The target is a type II toxin-antitoxin system VapC family toxin from Verrucomicrobiae, possibly a single domain of it.

Target sequence: MKVLVDSHIAVWWLDDPSRLSQRAREVIADPANEVFLSAATVWELGLKIAKGKLLMPVDFTDVLREDGFSDLPITVDHANASIHLPRHHGDPFDRLLIAQAIVDDLVLITRDAAMFEYELALLKG

Starting nanobody, numbered sequentially along its chain: QVQLVESGGGLVQAGGSLRLSCAASGRTGSIQVTGWFRQAQGKEREFVATIYYNNDRTYYTNSVKGRFTISRDDATNTVYLQMNSLKPEDTAIYYCAAEGISIDFDPYDPSDYAYWGQGTQVTVSS

Backbone model:
């Protein structure tokens, strides 16, 4: 399957995968699955690191790539889709992830209850 | 696990200098930040200084700015606190503290640090 992780799922995978649900951990660890890291997530995490609110290695993108994560760029189609989402969620980073998951037919791994109000394939993280 | 051991405390006259060391052992690669706190007799533990490992960003409490310098040596897993122009009000037990990966970290809040040393006494005589 093709899956997309949100920012908290990515951080917990780096910190302590036991904090993830058993299902999310199994899906991310399985080499038969494609696990994507969005450019939006890299940007969000980088901003939080710069503000000093998030403690994480600056090379976290490289660490995730070594764990088998694939880059997911943001396209114009992703941006356009995010603009037209129903107003269940206001955070622009999260709206962009939802749009990417819908447009690219990805299963979004998240623990954010607001994301479950959208019509997309979700896995609780 | 991470273990922290402070050293370098002692008795010094006002205007003097001391350098405290915080040596880390165990899973030191997980550490993202190390700070110093101090506790004077009858007072609560208070923030002194902190250094972020990812960019060497530093924070200091106002009363020590310009006098104290926090630094680290990644090769030896040691963080230093250089204390210059010491004053009697700097007298306290000094603790080093460290944290790993953390969401919503506040460098000034001792409850946000997972690992603590035993403390080293600094006494500044007038």

All structures and binding effects described here are predicted by a model, and none was measured in a laboratory.

Problem: What does the mutation A114S, in the binder's CDR3 loop, do to the starting design?

Solution: Computed binding stays about level. Neither alanine nor serine keeps a steady contact with the target here, so the added hydroxyl group appears to have no partner across the interface. The starting design remains the reference, meaning the best design so far, on which the next step is built.

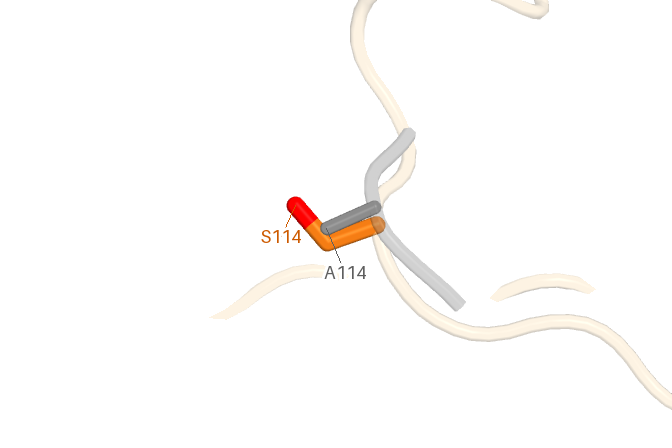
Close-up of A114S with the old side chain in gray and the new one in orange; target residues, blue in these close-ups, are too distant to be drawn here. The close-ups each come from a single predicted structure, whose polar contacts are dashed; only those that persist from model to model count as bonds in the text.

Problem: How does the design respond to Y52R, which exchanges a CDR2 tyrosine for arginine?

Solution: Computed binding goes down sharply. In the reference, the binder's Tyr52 forms a hydrogen bond to the backbone of target Gly52 and rests against both that glycine and target Leu55. With arginine, the model cannot place the binder reliably, so there are no new contacts to inspect. A flexible, charged side chain is probably a poor substitute for a ring that can cover a leucine while holding a hydroxyl in position. Tyr52 stays.

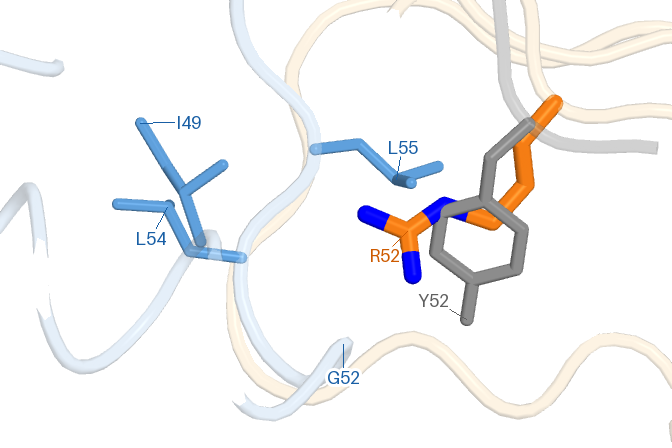
The binder's Y52R mutation, shown with target Ile49, Gly52, Leu54 and Leu55.

Problem: What happens when E99Q turns a CDR3 glutamate into glutamine?

Solution: Computed binding goes up. Both side chains lie against target Leu55, and they are nearly the same shape, but glutamine has no charge. A neutral amide is likely easier to bury beside a leucine than a carboxylate, which pays heavily for losing its water. Elsewhere in the loop, the binder's Ile103 gains a contact with target Trp12, while its Asp104 loses a backbone hydrogen bond with target Lys53. The design carrying E99Q becomes the reference.

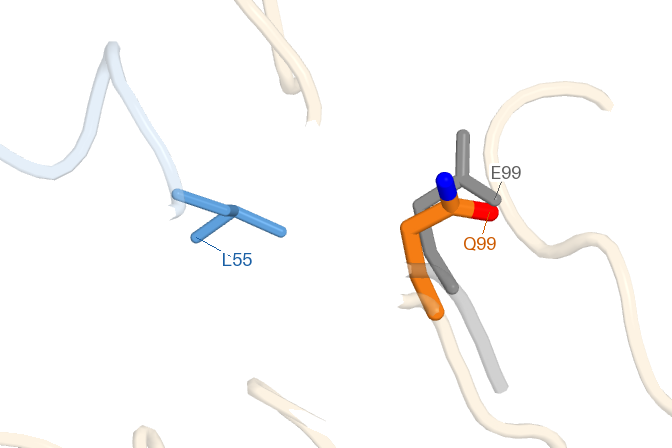
E99Q in the binder, beside target Leu55.

Problem: What is the effect of F105N, which replaces a CDR3 phenylalanine with asparagine?

Solution: There is a large drop in computed binding. The binder's Phe105 pairs its backbone with that of target Lys53 and also presses against target Leu55. The asparagine variant yields no trustworthy arrangement of the complex. Since asparagine could in principle make the same backbone bond, the likelier cause is the loss of the large nonpolar ring next to Leu55. The reference keeps Phe105.

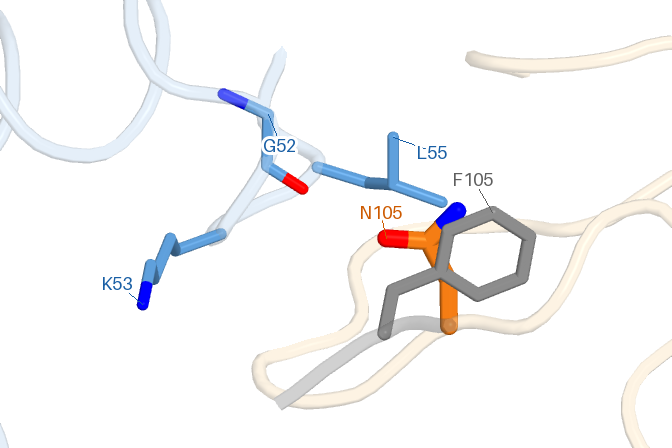
The F105N site, with target Gly52, Lys53 and Leu55.

Problem: How does lysine fare in CDR2, through the mutation Y52K?

Solution: Computed binding falls far below that of the reference. The binder gives up the tyrosine that bonds to target Gly52 and covers target Leu55, and its position on the target becomes uncertain. Lysine and arginine are both long, positively charged and without an aromatic ring. Their shared outcome suggests that this site prefers tyrosine's ring and hydroxyl, although it does not separate losing those from adding a charge. The mutation is dropped.

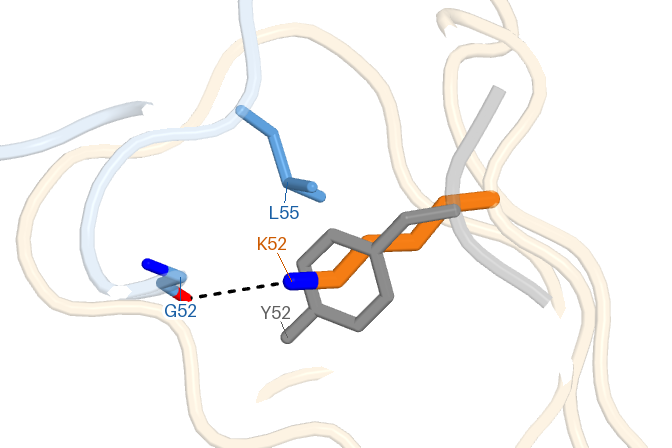
Y52K in the binder, next to target Gly52 and Leu55.

Problem: What follows from I101D, which puts aspartate in place of a CDR3 isoleucine?

Solution: This step sends computed binding steeply down. The binder's Ile101 nestles among target Leu14, Asp15, Met56 and Pro57, whereas the aspartate variant has no dependable predicted placement. That patch is mostly nonpolar, and its one charged member is negative. Aspartate would plausibly both forfeit hydrophobic contact and be repelled by Asp15. Ile101 is retained.

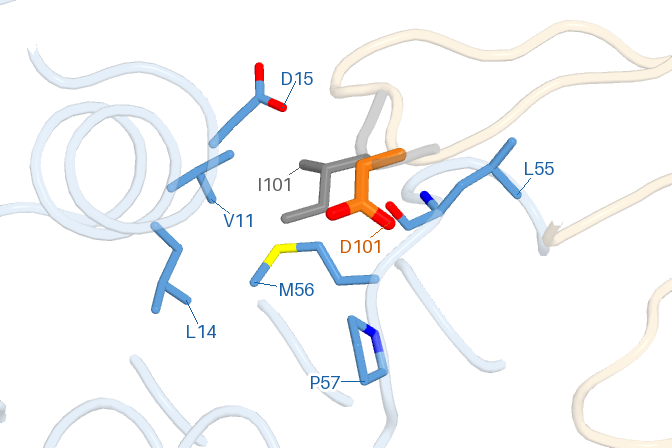
I101D among target Val11, Leu14, Asp15, Leu55, Met56 and Pro57.

Problem: What does tyrosine do at the same position, as I101Y?

Solution: Computed binding goes down, though by less than with aspartate. Again the model settles on no convincing complex, so it is unclear what replaces isoleucine's contacts with target Leu14, Asp15, Met56 and Pro57. Tyrosine offers nonpolar surface without a charge, but it may be too bulky. Together the two variants point to a site suited to a compact hydrophobic side chain, and the reference is unchanged.

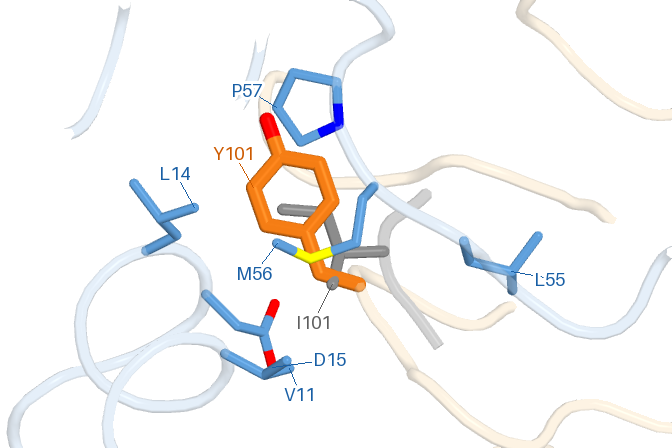
I101Y, with surrounding target residues including Leu14, Asp15, Met56 and Pro57.

Problem: What comes of making Q32K in CDR1 and I103M in CDR3 together?

Solution: The pair leaves computed binding about where it was. At binder position 32, lysine lies along target Leu55, Met56 and Pro57, just as glutamine does. At position 103, methionine keeps isoleucine's contacts with target His8 and Val11 but lacks the one with Trp12. Each mutation may be neutral, or their effects may cancel; this step cannot tell which. Neither is adopted here.

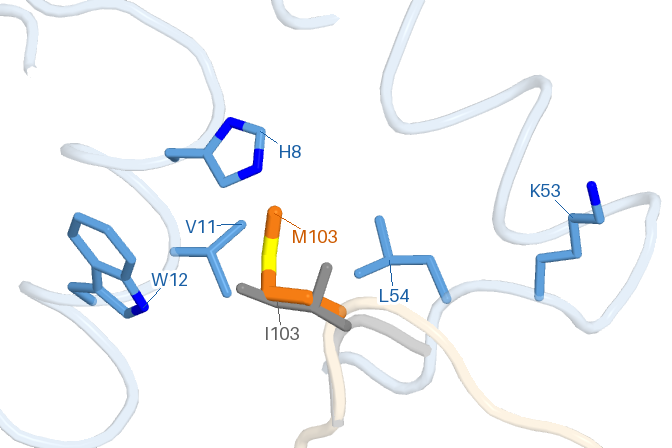
The I103M mutation, with target His8, Val11, Trp12, Lys53 and Leu54.

Problem: Where does S102D, a change from serine to aspartate in CDR3, take the design?

Solution: It lowers computed binding. Like serine, the binder's Asp102 makes a backbone-to-backbone hydrogen bond with target Leu55 and sits against that residue, so the contacts alone do not explain the decline. One reasonable inference is that a negative charge is costly so near the leucine, which would agree with the effect of removing one in E99Q. The reference keeps its serine.

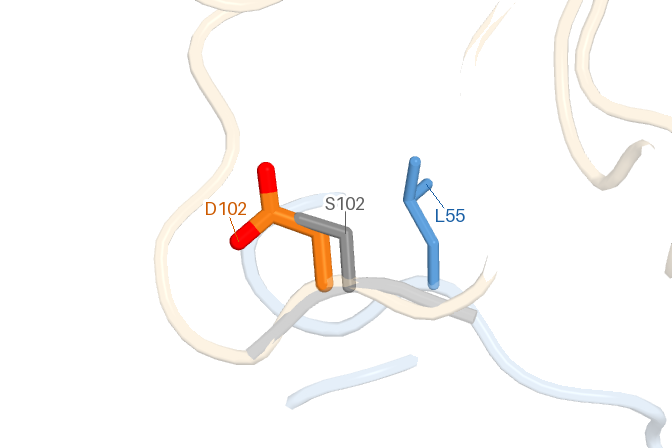
S102D in the binder, alongside target Leu55.

Problem: How does D104Y, which swaps a CDR3 aspartate for tyrosine, compare with the reference?

Solution: Computed binding is essentially unchanged. In the reference, the binder's Asp104 only grazes target Lys53, and tyrosine does no more despite its size. An acid near a lysine might suggest a salt bridge, but removing the charge has no evident cost, so this side chain seems to contribute little. Asp104 stays.

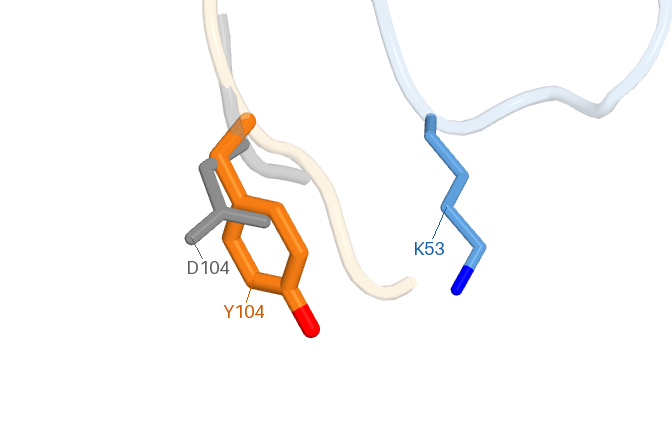
The D104Y site, with target Lys53.

Problem: What results from combining Q32M in CDR1 with I103M in CDR3?

Solution: Together they raise computed binding. The binder's Met32 touches the same target residues as glutamine does, namely Leu55, Met56 and Pro57. Its Met103 again meets target His8 and Val11 without isoleucine's contact to Trp12.

This design differs from the earlier double mutant only at position 32, so methionine outperforms lysine there when Met103 is present. A flexible nonpolar chain probably matches that hydrophobic stretch better than one with a polar or charged tip. Whether I103M helps is unresolved, because it is not tested alone. Both mutations join E99Q in the new reference.

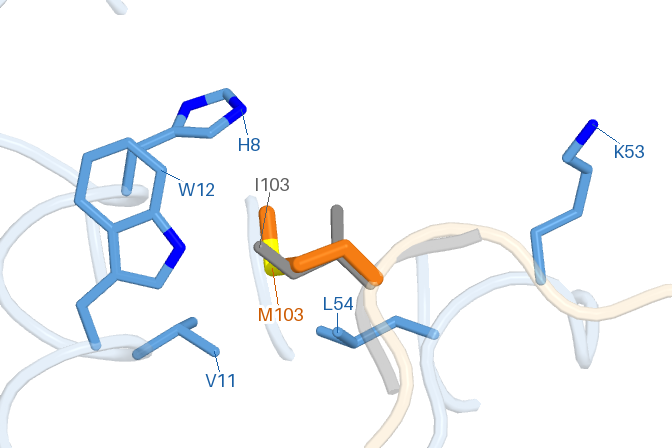
I103M, one mutation of this pair, shown with target His8, Val11, Trp12, Lys53 and Leu54.

Problem: What does glutamine bring to CDR3 in the mutation D104Q?

Solution: No real shift in computed binding appears. Glutamine, like aspartate, makes only glancing contact with target Lys53. Acidic, aromatic and amide side chains have now behaved alike at this binder position, which suggests that the target is largely indifferent to the choice. The mutation is not carried forward.

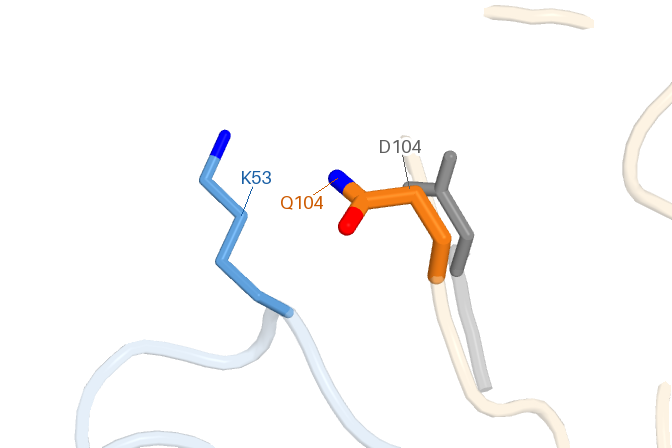
D104Q in the binder, near target Lys53.

Problem: What changes when A114N places asparagine toward the end of CDR3?

Solution: Computed binding holds steady. Asparagine is longer than alanine and can both donate and accept hydrogen bonds, yet neither residue has a lasting contact with the target. The reference keeps Ala114.

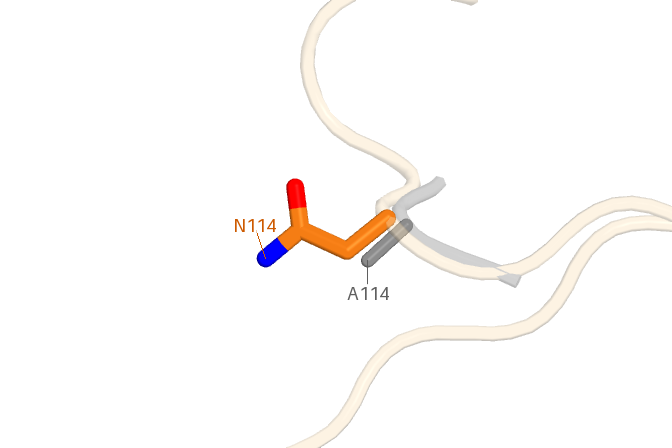
The A114N site, with no target residue near enough to be drawn.

Problem: How does the design respond to a negative charge at that position, through A114E?

Solution: Once more, computed binding is about the same. Glutamate, like alanine, finds no consistent partner on the target. The contrast with binder positions 101 and 102, where an acid lowers computed binding, suggests that the cost of a charge depends on whether it lies in the interface. Alanine is retained.

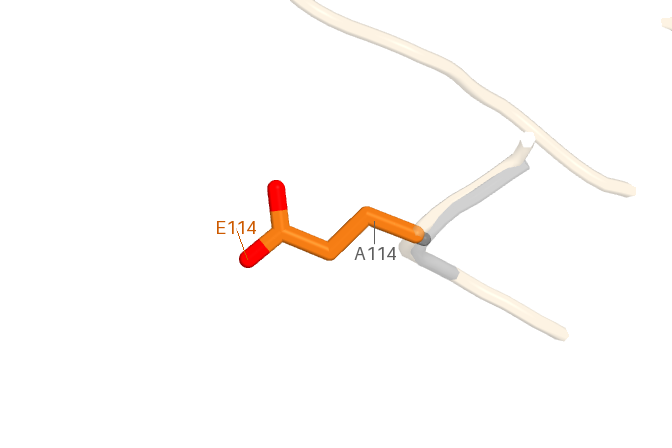
A114E in the binder, with no target residue in drawing range.

Problem: What is the outcome of S102L, which replaces a CDR3 serine with leucine?

Solution: Computed binding goes up. The binder's Leu102 preserves serine's backbone hydrogen bond with target Leu55 and still leans on that residue, while the neighbouring Met103 gains a contact with target Leu54. Leucine presumably offers Leu55 more nonpolar surface and may help seat the loop. That reading fits the order seen at this position, with leucine ahead of serine and serine ahead of aspartate. S102L enters the reference.

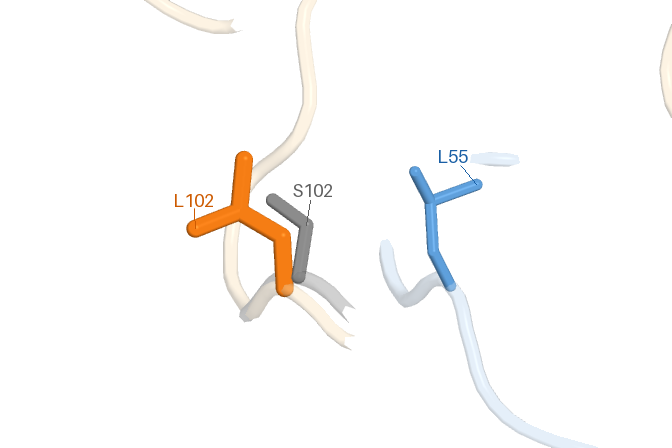
S102L in the binder, next to target Leu55.

The best design overall carries Q32M, E99Q, S102L and I103M. Its computed binding is far above that of the starting nanobody, and its interface is predicted with moderate confidence.

Final sequence: QVQLVESGGGLVQAGGSLRLSCAASGRTGSIMVTGWFRQAQGKEREFVATIYYNNDRTYYTNSVKGRFTISRDDATNTVYLQMNSLKPEDTAIYYCAAQGILMDFDPYDPSDYAYWGQGTQVTVSS

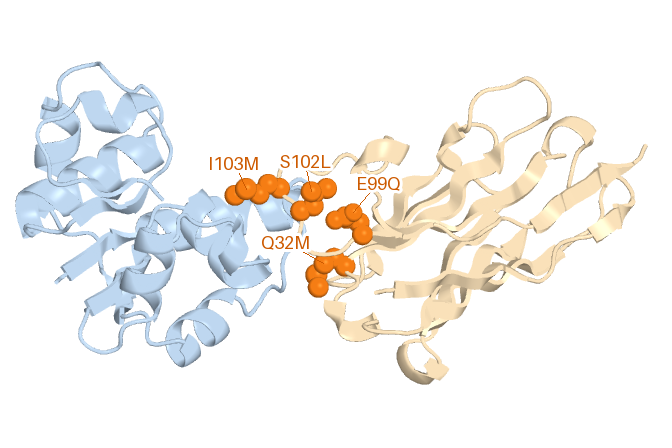
The whole final complex, with the target in pale blue, the binder in pale orange and the side chains that differ from the start as orange spheres.

On this target, the predictions favor a binder that surrounds Leu55 with uncharged, mostly nonpolar side chains. All three binder loops meet there: Met32 and Val33 from CDR1, Tyr52 from CDR2, and Gln99, Leu102 and Phe105 from CDR3. Among the residues tried, the preferred ones are aromatic at 52 and 105, hydrophobic at 32 and 102, and a neutral amide at 99. Position 101 appears to need a compact hydrophobic residue such as isoleucine, which meets target Asp15 and Pro57 in the final model. At 103, either isoleucine or methionine reaches target His8 and Val11 on a helix.

The modelled hydrogen bonds run to the target's backbone. The CDR3 main chain pairs with target Leu55 through Leu102, and with target Lys53 through Phe105 and Asp104, whose bond is present again in the final model. The binder's Tyr52 and Arg57 bond to target Gly52 and Ala50, respectively.

The predictions argue against acids at binder positions 99, 101 and 102, a bulky ring at 101, and trading the rings at 52 and 105 for charged or small polar groups. The side chains tried at 104 and 114 make little difference to computed binding, so the more promising choices lie around target Leu55.